User: How does this starting antibody Fv sit on its target, a pyrin domain-containing protein from Percomorphaceae?

Starting design: VH: QVQLVQSGAEVKKPGASVKVSCKGSGYEFKYYSIHWVRQAPGQRLEWIGEIRARSGYTKYNQKFKGRVTLTVDISASTAYMELSSLRSEDTAVYYCARLNILPYGIRMLDIWGQGTLVTVSS VL: DVVMTQSPLSLPVTPGEPASISCRSSQSLKDFFGITLLNWYLQKPGQSPQLLIYGASKRASGVPDRFSGSGSGTDFTLKISRVEAEDVGVYYCMQVSQKPYTFGQGTKVEIK

Target: MASVKEVLFATLEELLPEQLNTFQWYLTSDVLEGFDHIPRGRINGVSRTSTVDLLVDTYGYNGAITITVTVLLKMKLKLRAETLQKKYAEGKTNFF

Expert: Every structure and binding effect here is inferred by computation, not observed in an experiment. Numbering runs sequentially along each chain. Antibody residues are marked heavy or light, and all others are the target's.

The design sits against an acidic target loop. Heavy R52 forms salt bridges with E33 and D36, heavy S55 hydrogen-bonds to D36, and light K99 pairs with E33. Heavy Y31 and heavy R54 bond to the backbone around D57. From CDR-H3, heavy I101 rests against G34 and F35, while heavy P103 and heavy Y104 lie on the target's helices, as does light F33.

User: What happens with heavy I to Y at position 101?

Expert: This candidate is predicted to bind much more weakly. Tyrosine adds hydrogen bonds to the backbone of E33 and G34, but its own backbone bond moves from T66 to N62. Heavy Y31, heavy R52 and heavy R54 each lose a polar contact, suggesting that the bulky ring unsettles the wider fit.

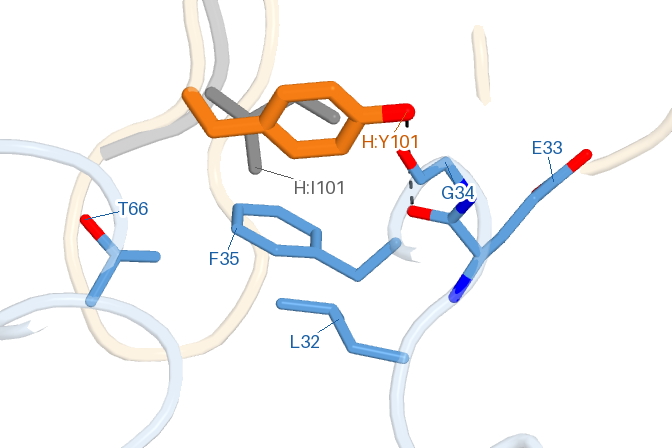
Heavy I to Y at position 101 near E33, G34 and F35, with the old side chain gray, the new one orange and target residues blue. Here and below, any dashes link polar atoms that lie close in one sampled model; the description keeps to bonds found in a majority of the models.

User: And heavy R to Y at position 52?

Expert: The swap is predicted to diminish binding sharply. Tyrosine stays against G34 and bonds to its backbone, but the salt bridges to E33 and D36 disappear. A neutral ring seems a poor substitute for positive charge between two acids.

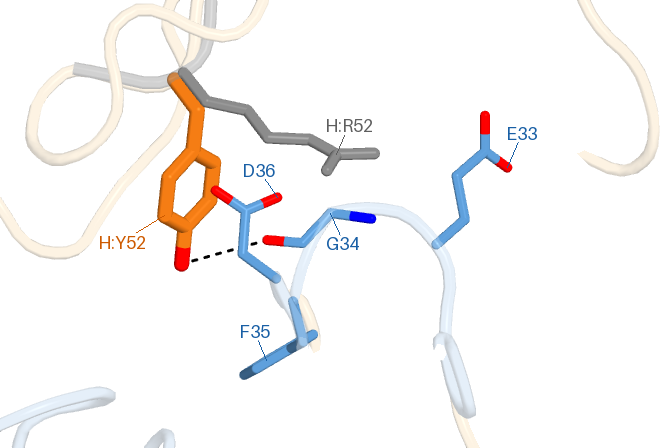
Heavy R to Y at position 52, beside E33, G34 and D36.

User: What about heavy I to F at position 101, heavy R to Y at position 107 and light F to V at position 33?

Expert: Together they are predicted to diminish binding. Heavy F101 reaches N62 and G63 but loses the backbone bond to T66. Heavy Y107 preserves a bond to the E33 backbone and adds contact with L32, while the smaller light V33 keeps L73 and loses T70. No single swap can be blamed.

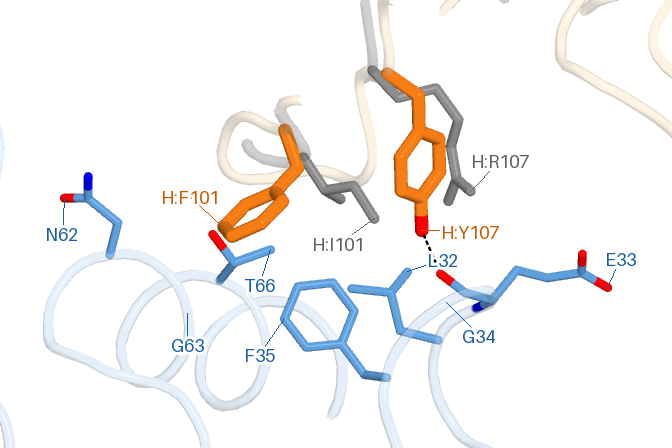
Heavy I to F at position 101 and heavy R to Y at position 107, with E33, F35 and T66.

User: How about heavy R to S at position 107, light K to V at position 30 and light S to L at position 97?

Expert: The candidate is predicted to bind more weakly. The short serine loses arginine's hydrogen bond to the E33 backbone. Neither light position has a lasting target contact before or after, so the lost bond is a plausible cause, though indirect effects remain possible.

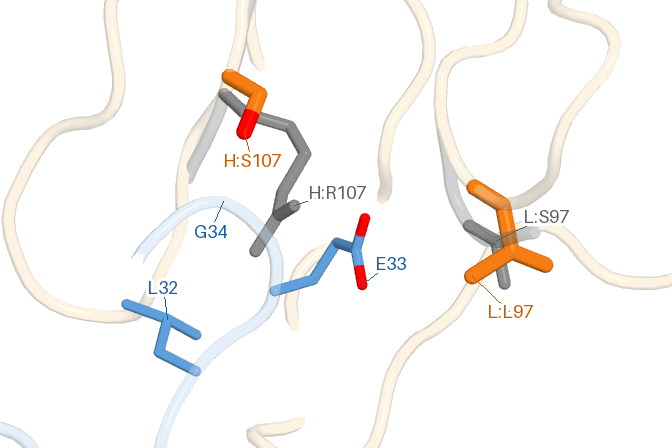
Heavy R to S at position 107 and light S to L at position 97, with L32, E33 and G34.

User: What comes of heavy P to S at position 103 with light F to V at position 33?

Expert: This pair is predicted to diminish binding. Proline lies against T66, V69 and Q85, whereas serine keeps only Q85, adding a hydrogen bond there. Light V33 again loses T70. Both swaps remove nonpolar surface, which may loosen the fit against the helices.

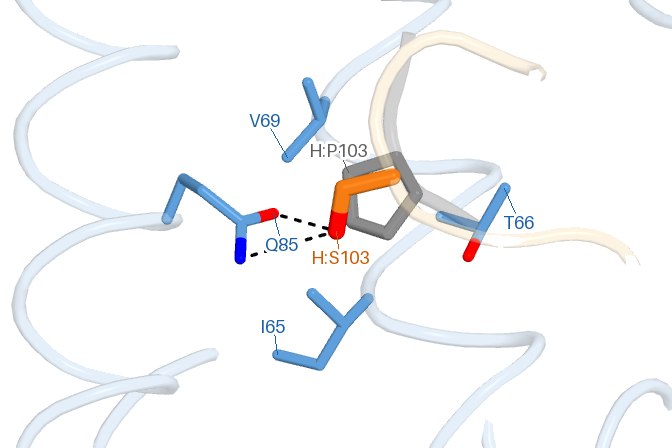
Heavy P to S at position 103, near T66, V69 and Q85.

User: And heavy G to L at position 105?

Expert: This candidate is predicted to bind more tightly and becomes the baseline for further swaps. Glycine only grazes L32, while leucine nestles against L32, E33, F35 and T70, probably filling a partly hydrophobic gap. Elsewhere, heavy R54 gains a salt bridge to D57 and heavy R52 loses its bridge to E33.

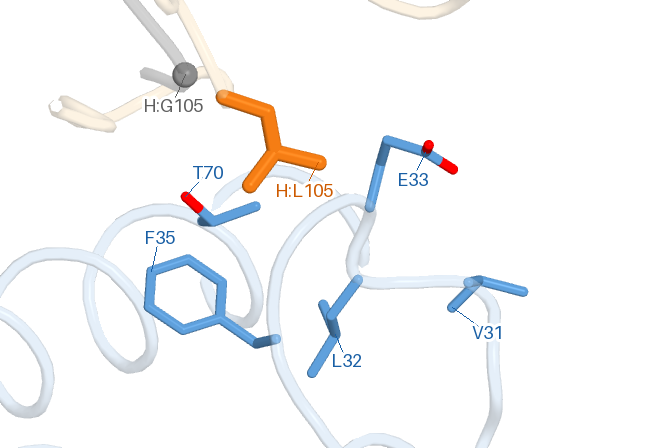
Heavy G to L at position 105, among L32, E33, F35 and T70.

User: What about heavy Y to K at position 57, heavy N to F at position 100 and light F to E at position 32?

Expert: These swaps are predicted to boost binding, and all three join the baseline. Heavy F100 meets N62 and F95, where asparagine has no stable contact. Light E32 turns a glancing contact with K74 into a salt bridge. Heavy K57, like the tyrosine, only brushes D36, but brings a complementary charge. Their individual shares are unclear.

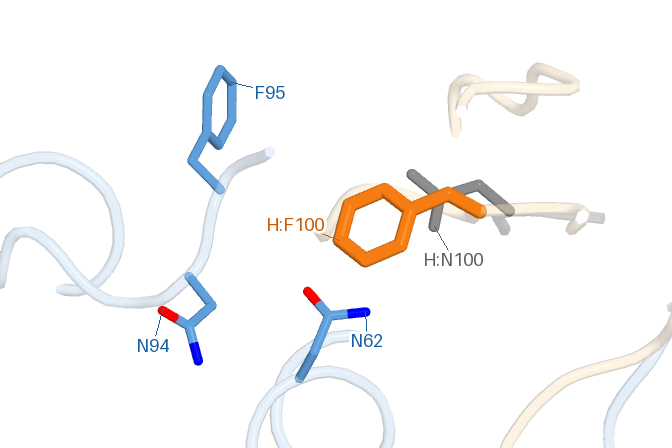
Heavy N to F at position 100, with N62, N94 and F95.

User: How do light F to G at position 33 and light S to P at position 61 fare?

Expert: The candidate is predicted to bind far more weakly than the baseline. Glycine gives up the ring's contacts with L73 and K74, although proline newly reaches F95 and F96. Uncovering the hydrophobic L73 is a likely cost, but both swaps could also alter backbone shape.

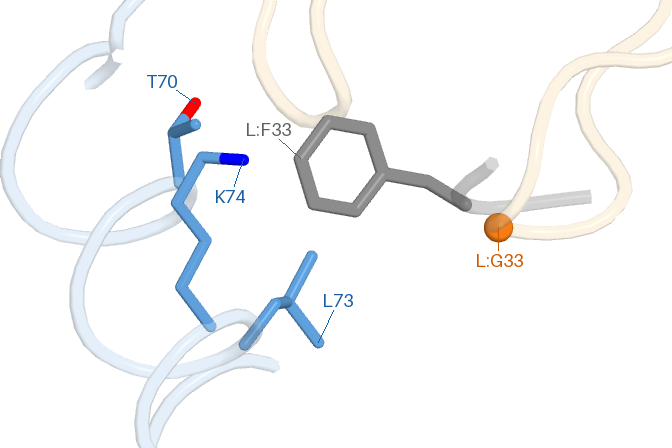
Light F to G at position 33, near T70, L73 and K74.

User: What about heavy S to K at position 55 and heavy L to M at position 105?

Expert: They are predicted to diminish binding. Lysine touches D36 but lacks serine's hydrogen bond to it. Methionine contacts L32, E33, F35 and T70, whereas leucine in this baseline rests on V69. Heavy I101 and heavy P103 lose backbone bonds, so CDR-H3 may be settling less favorably.

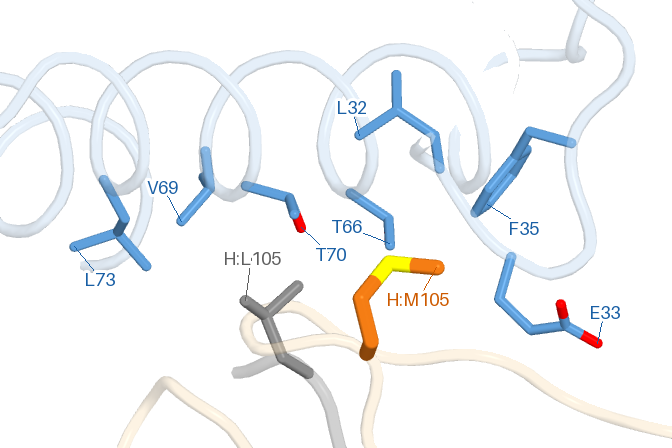
Heavy L to M at position 105, with L32, F35, V69 and T70.

User: And heavy S to A at position 55 with heavy L to I at position 105?

Expert: This combination is predicted to bind much more weakly. Alanine has no hydroxyl to offer D36, and isoleucine meets L32 and T70 instead of V69. Heavy P103 and heavy Y104 also lose hydrogen bonds with Q85. Both candidates that change heavy S55 lose its D36 bond, but neither separates that loss from replacing heavy L105.

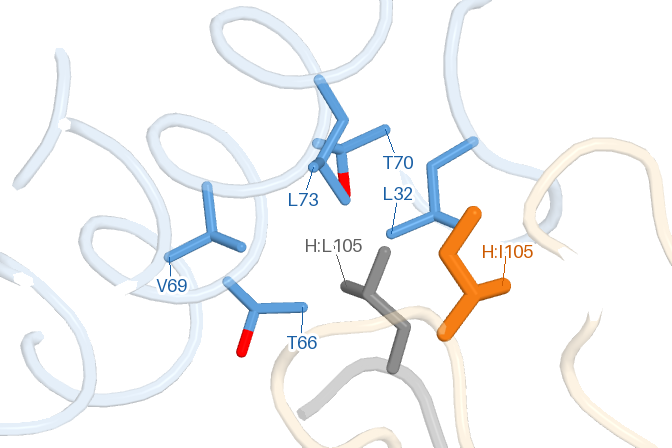
Heavy L to I at position 105, with L32, V69 and T70.

User: What comes of heavy F to L at position 100 and heavy Y to E at position 104?

Expert: The pair is predicted to boost binding, and both enter the baseline. Leucine loses F95 and only skims N62, while glutamate gives up tyrosine's packing and hydrogen bond at Q85. Heavy R107 gains a bond to the E33 backbone, but the contacts do not readily explain the improvement.

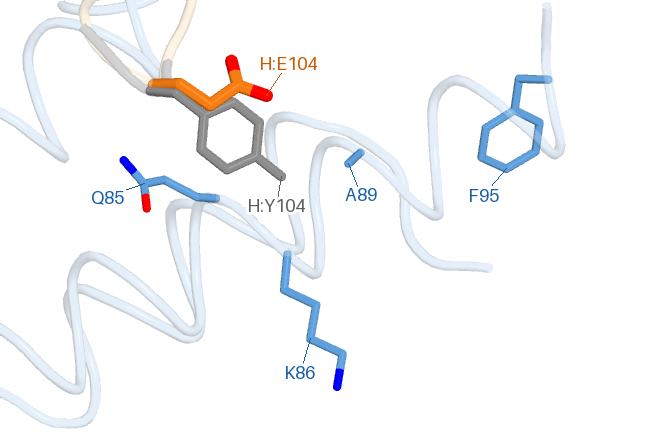
Heavy Y to E at position 104, near Q85, K86 and A89.

User: How about heavy R to G at position 52 and heavy L to Y at position 100?

Expert: That candidate is predicted to bind more weakly. Tyrosine gains a hydrogen bond to N62, but glycine abandons E33, G34 and D36, and heavy S55 loses its D36 bond too. This fits the earlier sign that the acidic loop favors arginine here.

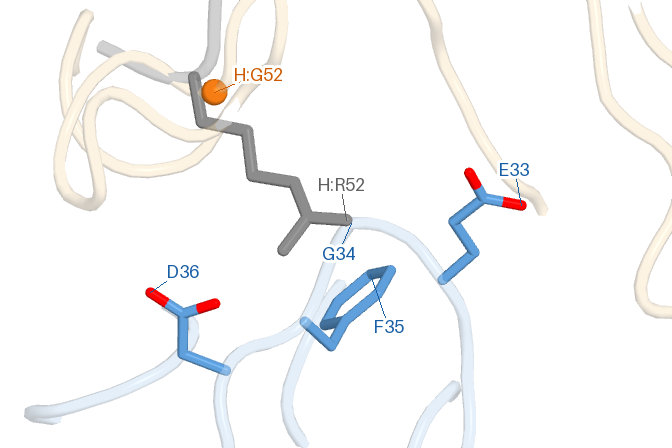
Heavy R to G at position 52, beside E33, G34 and D36.

User: What about light E to F at position 32 and light K to L at position 99?

Expert: Predicted binding is about the same, so the baseline stays. The salt bridges from these positions to K74 and E33 both vanish. Heavy K59 pairs with E33 instead, which may partly compensate.

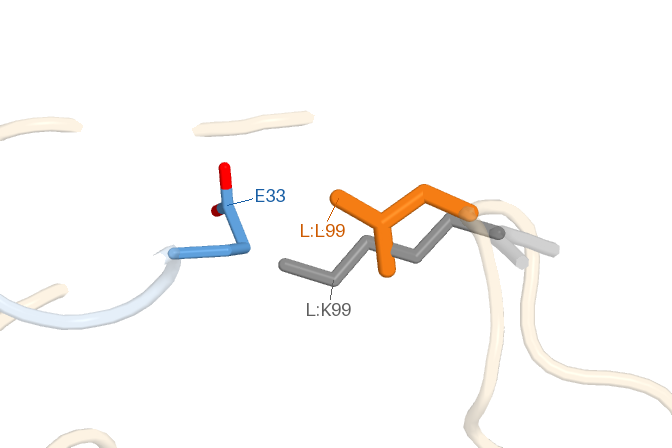
Light K to L at position 99, beside E33.

User: And light K to L at position 99 alone?

Expert: It is predicted to bind about as tightly as the baseline and is not kept. Heavy K59 again takes over E33, while heavy K57 loses a salt bridge it makes with D36 in the baseline. Together, these two candidates suggest that neither light-chain salt bridge is essential.

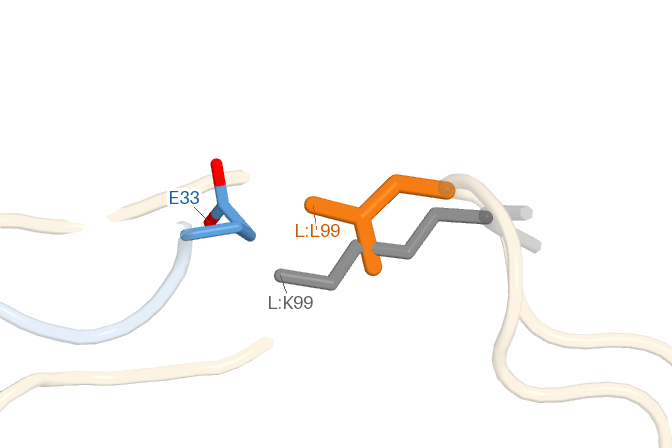
Light K to L at position 99, shown with E33.

User: What does heavy I to V at position 101 do?

Expert: It leaves predicted binding essentially unchanged, and the baseline keeps isoleucine. Valine preserves both the F35 contact and the backbone bond to N62, so a slightly smaller branched hydrophobic side chain appears sufficient.

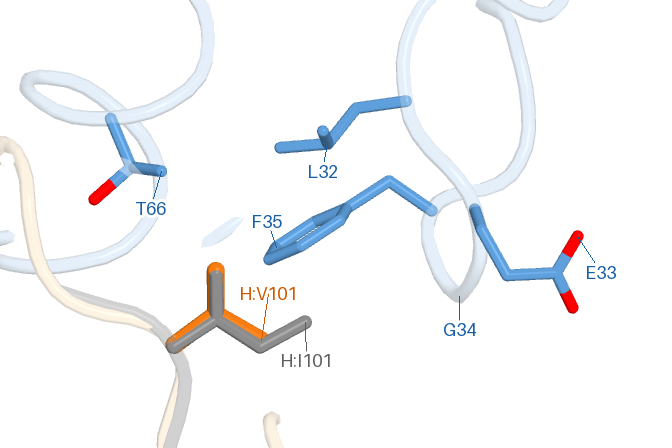
Heavy I to V at position 101, near G34, F35 and T66.

User: How do heavy Y to H at position 31 and heavy E to R at position 104 fare?

Expert: These swaps are predicted to diminish binding. Histidine keeps Y59 and G60 but no longer lies against T58, and its hydrogen bond moves from the backbone of D57 to that of T58. Arginine, like glutamate, hardly reaches Q85, and it only brushes A89. Either the smaller ring or the charge reversal could be responsible.

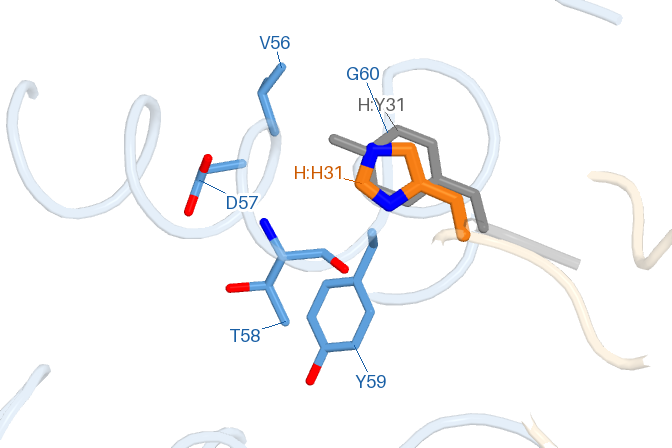
Heavy Y to H at position 31, with D57, T58, Y59 and G60.

User: And heavy I to S at position 101?

Expert: With serine, the design is predicted to bind more weakly. The F35 contact and N62 backbone bond persist, but a small polar side chain probably covers F35 less well. Heavy R107 loses its E33 bond, though that also happens with valine at no evident cost.

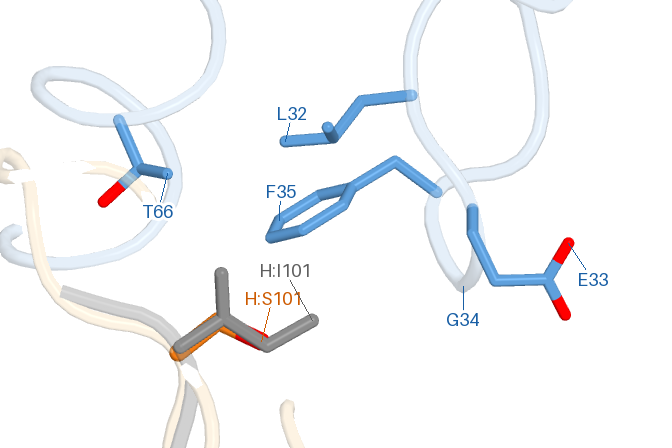
Heavy I to S at position 101, near G34, F35 and T66.

User: What about light A to V at position 56?

Expert: The swap is predicted to make little difference to binding, and the baseline stands. Neither residue holds a contact with the target. Heavy R54 gains a salt bridge to D57 and heavy R107 leans against E33, without apparent benefit.

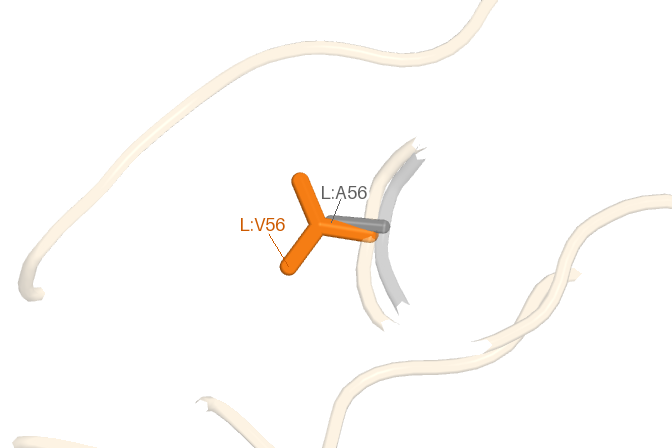
Light A to V at position 56, with no target residue close enough to draw.

User: Which design comes out best, and what does this target want from a binder?

Expert: The best is the current baseline: VH: QVQLVQSGAEVKKPGASVKVSCKGSGYEFKYYSIHWVRQAPGQRLEWIGEIRARSGKTKYNQKFKGRVTLTVDISASTAYMELSSLRSEDTAVYYCARLLILPELIRMLDIWGQGTLVTVSS VL: DVVMTQSPLSLPVTPGEPASISCRSSQSLKDEFGITLLNWYLQKPGQSPQLLIYGASKRASGVPDRFSGSGSGTDFTLKISRVEAEDVGVYYCMQVSQKPYTFGQGTKVEIK

It is predicted to bind much more tightly than the starting design, and its interface is modelled with confidence. It carries heavy Y to K at position 57, heavy N to L at position 100, heavy Y to E at position 104, heavy G to L at position 105 and light F to E at position 32.

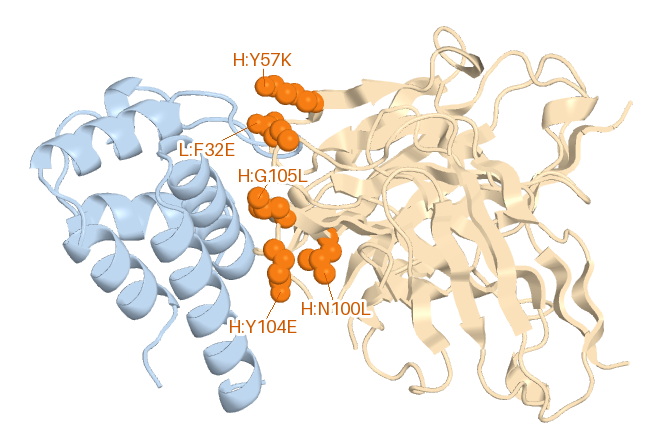
The whole final complex, with the target pale blue, the binder pale orange and side chains that differ from the start as orange spheres.

The predictions favor positive charge and hydrogen-bond donors facing the acidic loop from E33 to D36. Heavy R52 has the clearest support, accompanied by heavy S55, heavy K57 and heavy R107, while light K99 appears replaceable. Beside F35, they favor a modest, branched hydrophobic residue at heavy position 101, either isoleucine or valine. Leucine in place of glycine at heavy position 105 is the only gain traced to a single swap, although its contacts shift and are not a steady part of the final interface.

Along the helices, the predictions favor keeping rings: heavy Y31 against T58 to G60, heavy P103 against I65 and Y88, and light F33 against T70 and L73. That evidence comes from combined swaps and is less certain. They argue against removing the charge at heavy position 52, placing a large aromatic or small polar residue at heavy position 101, and shrinking light F33. Added contacts alone do not ensure tighter predicted binding, since a swap can gain them locally while disturbing the rest of the interface.